Target, a 3-oxoacyl-ACP synthase from Cytophagales: MKLSIESFAHIDQSGAYLNGNKILDNSGLTNEDFLLLLYKHIGVKYGKFHKMDSLCKTAFLTAELLTASGQIISNISPEEKWVVIGNNSSSIVSDKSHVKEIEDVPSPAVFVYTLPNIMLGEICIRHKVMGENSCFQMEELDVDFIYDYLTSGFKEDGYSHCITGWVDFDLKSINASLFLISNSDKGIDFSKESILNLIGRKTA

Starting binder, a nanobody (VHH): QVQLQESGGGLVQAGGSLRLSCAASGSTSNIVGAGWYRQAPGKQREFVAISIEDLIVYAGSVKGRFTISRDNAKNTVYLQMNSLEPEDTAVYYCNVIQRYAPYWGQGTQVTVSA

This is the structural model for those sequences.
């Protein structure tokens, strides 16, 4: 089976990027201002965005860039779409207001608001994803794992499109890289080398 | 597809004012935002003001002194700079944002003397 990278979106402290092109500069902006400017730049009208925490906002906006506000995948059956994202879960307690709530009120509801599965839920609701949605604890994006996991799932489960990659928000740092992987021949070849190249790691 | 021309720079004494203009030409129908950035000699480019739809954000160092505005009928973005300080000396670049495609001007020099 041949898989392709249809789209690549990236957000960090230097800006927001779509398919290698910087679309919004983040130099000198607070993270709150940058995320709101990016929301306006994309032109999405999704009121629930304003209630999301920073990790969810980052994931939501990166997926909006990746999919042209869902347009690329809107005609794909919900059961043919899946989401596989890596995250360093040690960064999930970066919002000081949530930490204060944990101290005052015991806690399953607060962990739900800060856990990586909330950001997966927001993506799946927004993009009507009814295939697998998984978040994996990693220190950094494990390209070998993601490649092997996706190759197996596409082969065995009848998926056509996957949102995959990395989303992290730690204190003042934003770092998200999402890829739209498909079994269409659109984009570049899906390989370990292609992913490493797009995220700026040296290939072997 | 979009070409930008800045104007209005020059030499001004501290405490003075300048108004920069940036005229957009070409395929301008999908412009959703505009901004101003600056680069002083030996420094990195930094944002000054950004306007996207109904949201305006200013750099902390210029807030209250600078005002970004747009005239959509003329496809022109402005930066009104008041109470100028020598630290405002830089090349000022305008930027317009067509959906997912930013365009940059060539820059205009602003020099503020003590």
């Amino acid at each position: 089976m041949k898989l392709s990278i249809e789209s690549f979106a990236h957000i960090d402290q230097s800006g927001a990027y779509l398919n290698g092109n910087k679309i919004l500069d983040n130099s000198g902006l607070t993270n709150e201002d940058f995320l709101l400017l990016l929301y306006k730049h994309i032109g999405v009208k999704y009121g629930k965005f304003h209630k999301m925490d920073s990790l969810c906002k980052t994931a939501f906006l990166t997926a909006e860039l990746l999919t042209a506000s869902g347009q690329i995948i809107s005609n794909i059956s919900p059961e043919e779409k899946w989401v596989v994202i890596g995250n360093n879960s040690s960064s999930i307690v970066s919002d000081k207001s949530h930490v204060k709530e944990i101290e005052d009120v015991p806690s399953p509801a607060v962990f739900v608001y800060t856990l990586p599965n909330i950001m997966l839920g927001e993506i799946c609701i927004r993009h009507k994803v009814m295939g697998e949605n998984s978040c994996f604890q990693m220190e950094e994006l494990d390209v070998d794992f993601i490649y092997d996991y996706l190759t197996s799932g596409f082969k065995e489960d009848g998926y056509s499109h996957c949102i995959t990659g990395w989303v992290d928000f730690d204190l003042k740092s934003i770092n998200a890289s999402l890829f739209l992987i498909s079994n269409s021949d659109k984009g570049i070849d899906f390989s370990k080398e292609s992913i490493l190249n797009l995220i700026g790691r040296k290939t072997a | 597809q979009v070409q930008l021309q800045e104007s209005g720079g020059g030499l001004v004494q501290a405490g003075g004012s300048l108004r920069l203009s940036c005229a957009a030409s070409g395929s301008t129908s999908n412009i959703v935002g505009a901004g101003w950035y600056r680069q002083a000699p030996g420094k990195q480019r930094e944002f000054v003001a950004i306007s996207i739809e109904d949201l305006i954000v200013y750099a902390g160092s210029v807030k209250g002194r600078f005002t970004i505005s747009r005239d959509n009928a003329k496809n022109t973005v402005y930066l009104q700079m008041n109470s100028l300080e020598p630290e405002d000396t830089a090349v000022y670049y305008c930027n317009v944002i067509q959906r997912y495609a930013p365009y940059w001007g060539q820059g205009t020099q602003v020099t503020v003397s003590a």

The site comprised a helical surface of the target (D33, L36, L37, K40, H41, I42) and a neighbouring strand and loop (I23 to L29). The binder's CDR2 lay against the helix, CDR3 reached target I23, H41, I42 and L65, and framework residues Y37 and F47 covered the strand and loop. Residues were numbered sequentially along each chain, not by an antibody scheme. All structures and binding outcomes were computed, not measured. The best design so far served as each trial's baseline.

Trial 1 combined I50L and I52L in CDR2. Binder I50 had packed against target L29 and L37, and I52 against target L37, K40 and H41. Under these mutations, predicted affinity went down. No reliable binding pose emerged. Leucine is as hydrophobic as isoleucine but branches differently, so shape may have mattered at either position.

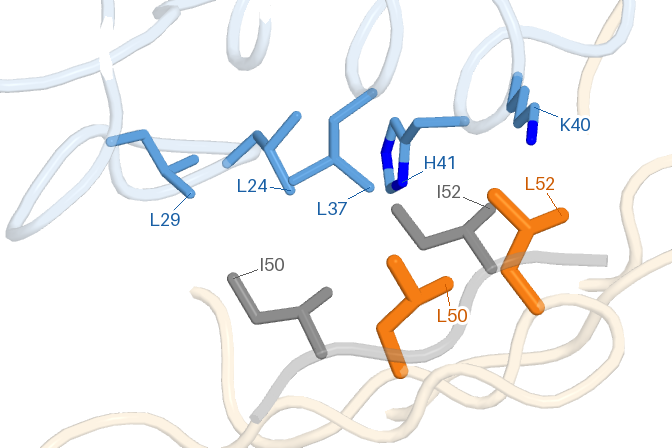
I50L and I52L near target L24, L29, L37, K40 and H41, with old side chains gray, new ones orange and target residues blue. The close-ups each come from a single predicted structure, whose polar contacts are dashed; the text follows the consensus of the predictions, so the two can differ.

Trial 2 introduced E53R in CDR2, where the glutamate had only grazed target K40 and K45. The modelled interaction was undermined, and the arginine's contacts could not be established. Placing a positive charge near these lysines may have carried a cost in this design.

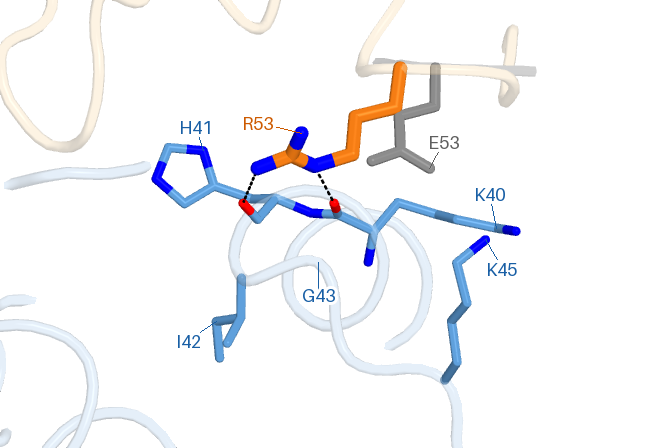
E53R beside target K40 to G43 and K45.

Trial 3 made V32K in CDR1, at a valine without any persistent target contact. The predicted outcome for target engagement was a loss. The complex was too uncertain to interpret, and the original contacts offered no explanation.

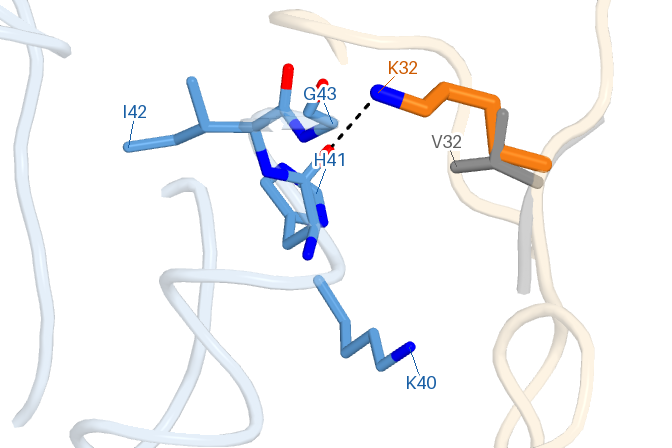
V32K with target K40 to G43.

Trial 4 paired D54T with R99Q. Binder D54 had formed a salt bridge with target K40, while R99 in CDR3 had hydrogen-bonded to the backbone of target H41 and I42. The variant was predicted to bind less tightly than the baseline and had no dependable pose. Threonine cannot form a salt bridge and glutamine has less reach than arginine, so either could have been responsible.

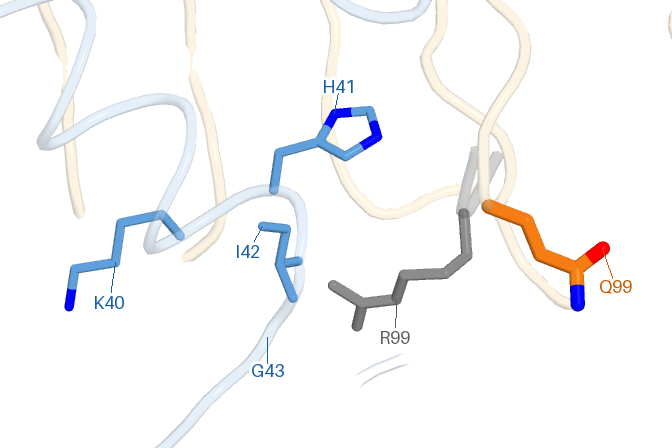
R99Q near target K40 to G43, with the variant overlaid on the earlier design's pose.

Trial 5 tested D54E, lengthening the acidic partner of target K40 by one methylene group. This binder was a weaker predicted hit than the baseline, and its placement was uncertain. Since the charge was preserved, the salt bridge may have depended on aspartate's shorter reach.

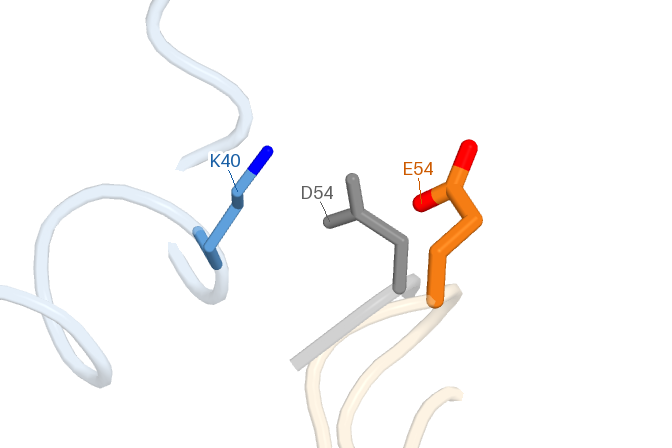
D54E beside target K40.

Trial 6 combined I52L, at the contact with target L37, K40 and H41, and R99Q, at the hydrogen bonds to the target backbone. Computed affinity fell, again without a trustworthy pose. Both mutations had appeared in earlier unfavourable pairs, but neither was tested alone, so their effects remained unresolved.

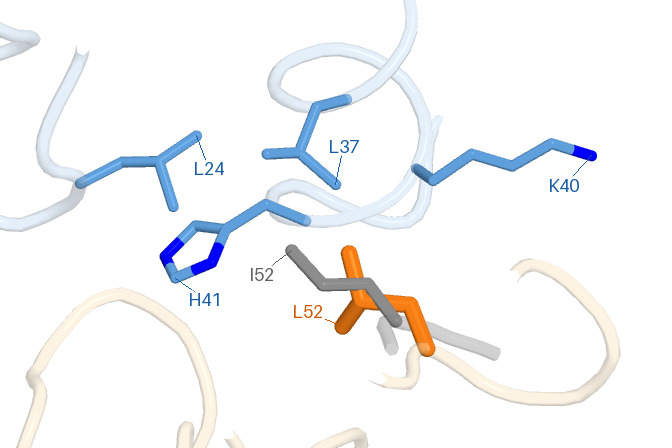
I52L among target L24, L37, K40 and H41.

Trial 7 introduced I50T at the binder's contact with target L29 and L37. The predicted interaction was weakened, and no clear binding arrangement was found. Threonine keeps isoleucine's branching but is smaller and polar, which probably suited these leucines poorly. The starting design remained the baseline.

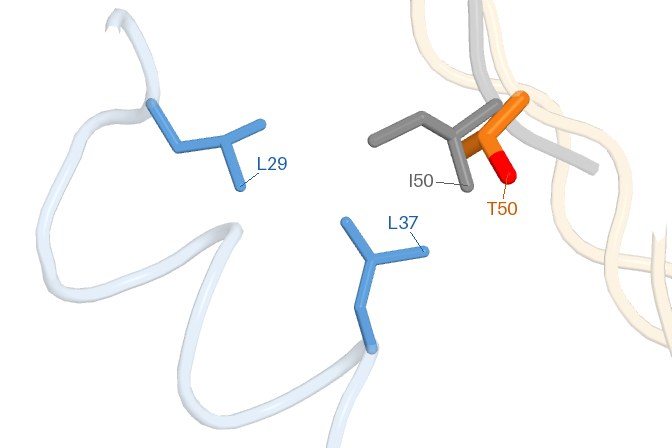
I50T near target L29 and L37, with the variant overlaid on the earlier design's pose.

Trial 8 combined E53R, at the marginal contact with target K40 and K45, with P102S in CDR3, where proline had packed against target I23. The predicted outcome was a large improvement, and both mutations entered the baseline. Binder R53 hydrogen-bonded to the backbone of target K40 and H41. S102 still touched target I23 and bonded to the backbone of target K22 through both its side chain and its main chain. Binder Y37 gained a hydrogen bond to the backbone of target D25. Bonding to target H41 shifted from the binder's R99 side chain and Y100 backbone to the backbones of Q98 and R99, and Y100 left target I23.

Because E53R alone had been unfavourable, P102S made the difference when arginine was present. Serine offers a hydroxyl and a backbone NH that proline lacks, which probably let CDR3 pair with the target strand.

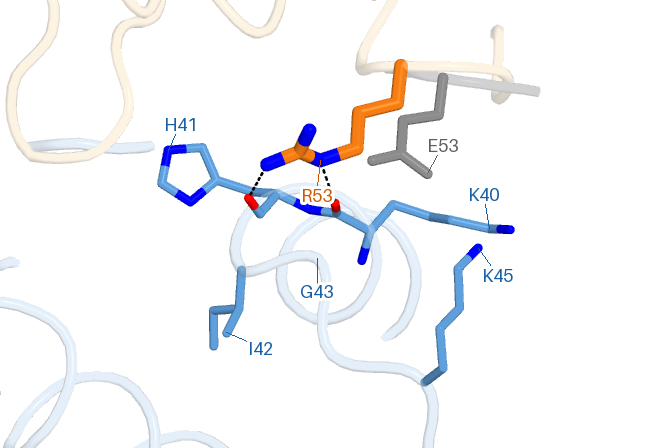
E53R alongside target K40 to G43 and K45.

Trial 9 made L55G in CDR2, where leucine had rested on target L36, L37 and K40. The variant was predicted to bind far less tightly than the baseline. Glycine barely reached target K40, and a new contact between binder R53 and target G43 did not compensate. The likely cause was lost hydrophobic cover over the helix, perhaps compounded by a more flexible loop.

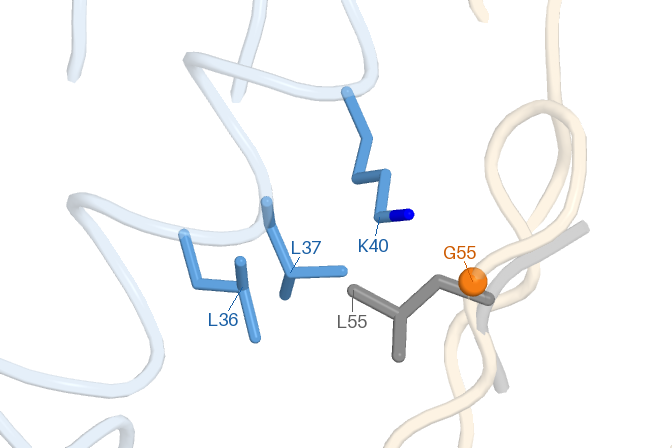
L55G facing target L36, L37 and K40.

Trial 10 paired D54Y with S102I, replacing the salt bridge partner of target K40 and the serine that contacted target K22 and I23. This binder was a much weaker predicted hit and could not be placed with confidence. The mutations removed a charge and a hydroxyl while adding bulk, and either could have disrupted the interface.

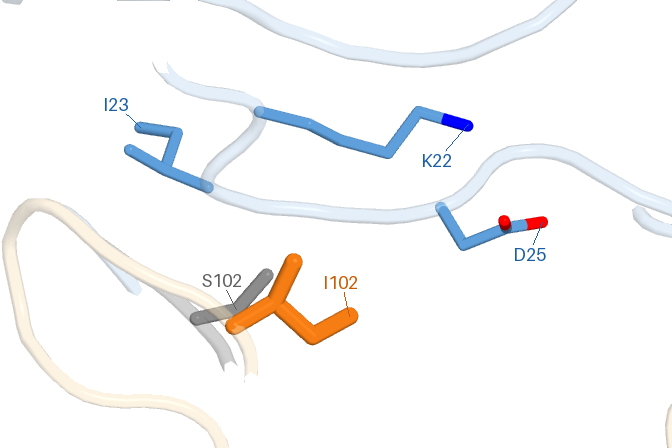
S102I next to target K22, I23 and D25.

Trial 11 tested R53F, replacing the arginine bonded to the backbone of target K40 and H41. Predicted affinity dropped sharply. Phenylalanine packed against target K40 but could not make those bonds. Binder Y100 also lost a hydrogen bond to the backbone of target A68, and S102 lost its main-chain bond to target K22. A bulky nonpolar ring may have been ill suited to this polar end of the helix.

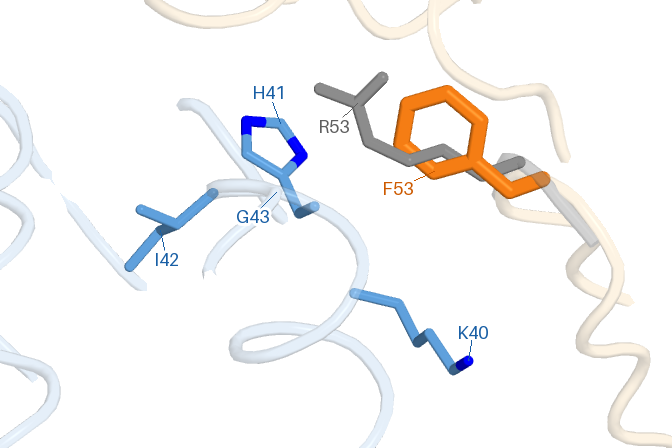
R53F with target K40 to G43.

Trial 12 introduced I97K in CDR3, where isoleucine had lightly touched target I23, L24 and H41. The modelled interaction was severely undermined, leaving no credible pose. Although the original contacts were slight, a long, charged side chain was probably hard to accommodate in these largely nonpolar surroundings.

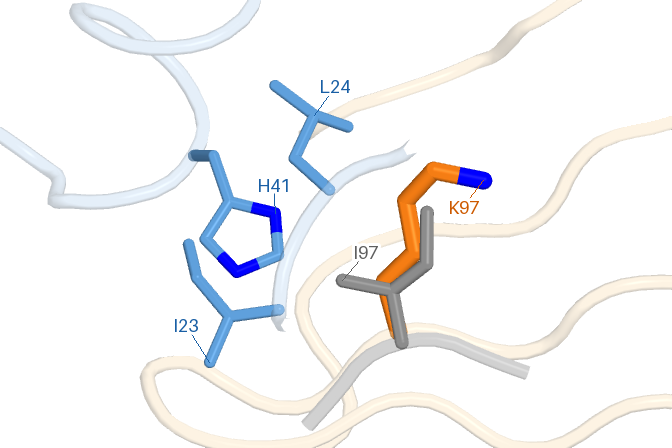
I97K near target I23, L24 and H41.

Trial 13 made R53D, again replacing the arginine bonded to the backbone of target K40 and H41. Predicted engagement improved, and the mutation was carried forward. Binder D53 packed against target K40, and I97 settled against target H41. The R99 side chain and Y100 backbone regained their bonds to H41, while the R99 backbone lost its own.

As with phenylalanine, binder Y100 lost its bond to target A68 and S102 its main-chain bond to target K22, so those losses alone could not explain trial 11. A short acidic side chain may have complemented the nearby lysines, although no salt bridge from D53 was seen.

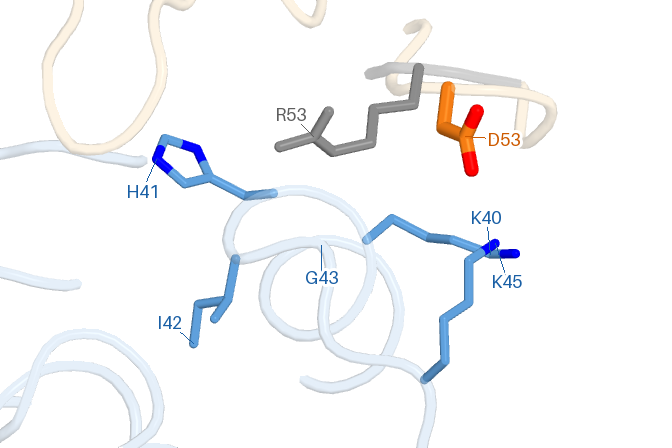
R53D beside target K40 to G43 and K45.

Trial 14 tested I52N at the isoleucine packed against target L37, K40 and H41. The variant was predicted to bind much less tightly than the baseline, and its pose was unresolved. A polar amide was probably a poor substitute for hydrocarbon against the leucine and the lysine's aliphatic stem.

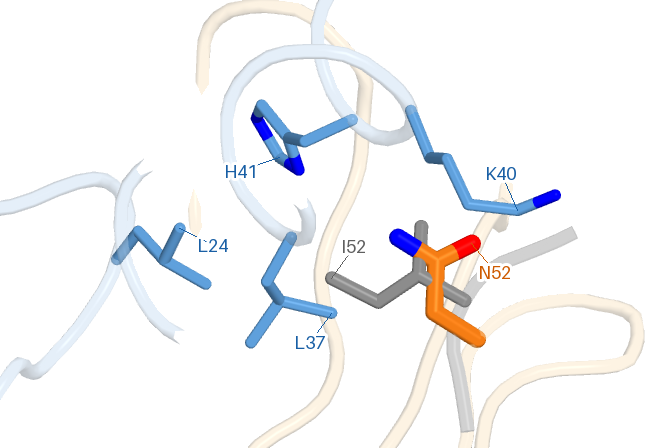
I52N among target L24, L37, K40 and H41.

Trial 15 introduced N30D in CDR1, at an asparagine with no stable target contact. The binder was a comparable predicted hit to the baseline, and the mutation was not retained. Aspartate made no lasting contact either, consistent with a position outside the interface.

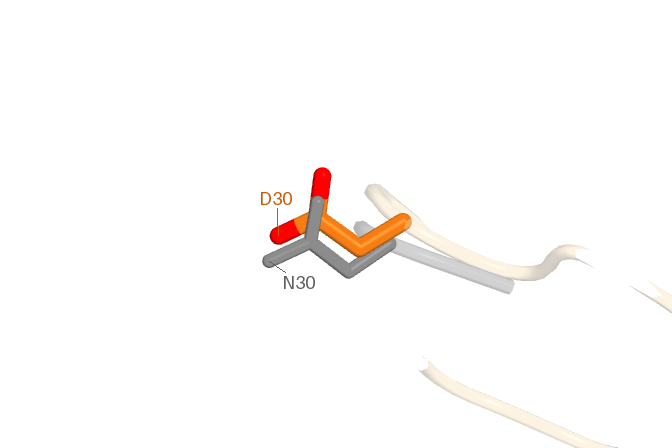
N30D, with no target residue close enough to be drawn.

The best design came from trial 13 and differed from the start by E53D and P102S. Its interface was modelled with confidence, and its predicted binding was far stronger than that of the starting design.

Final binder: QVQLQESGGGLVQAGGSLRLSCAASGSTSNIVGAGWYRQAPGKQREFVAISIDDLIVYAGSVKGRFTISRDNAKNTVYLQMNSLEPEDTAVYYCNVIQRYASYWGQGTQVTVSA

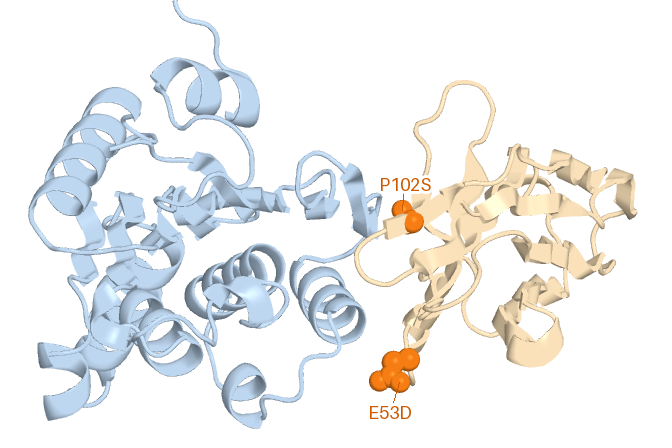
The final complex, with the target pale blue, the binder pale orange and the side chains that differ from the start as orange spheres.

Overall, the predictions favoured hydrophobic cover of target L29, L36 and L37 by binder I50, I52, L55 and V57, with aspartates at binder positions 53 and 54 beside target K40, D54 supplying the salt bridge. In CDR3, they favoured serine at 102 to bond to the backbone of target K22, and a nonpolar I97 against target H41. The best model also had binder R99 bonded to the backbone of target H41 and I42, Y100 against target L18, I42, L65 and A68, and framework Y37, R45, F47 and W104 along target D25 to L29, although none of these was varied alone. The predictions disfavoured polar residues at binder positions 50 and 52, glycine at 55, phenylalanine at 53, lysine at 32 or 97, and even the conservative change to glutamate at 54.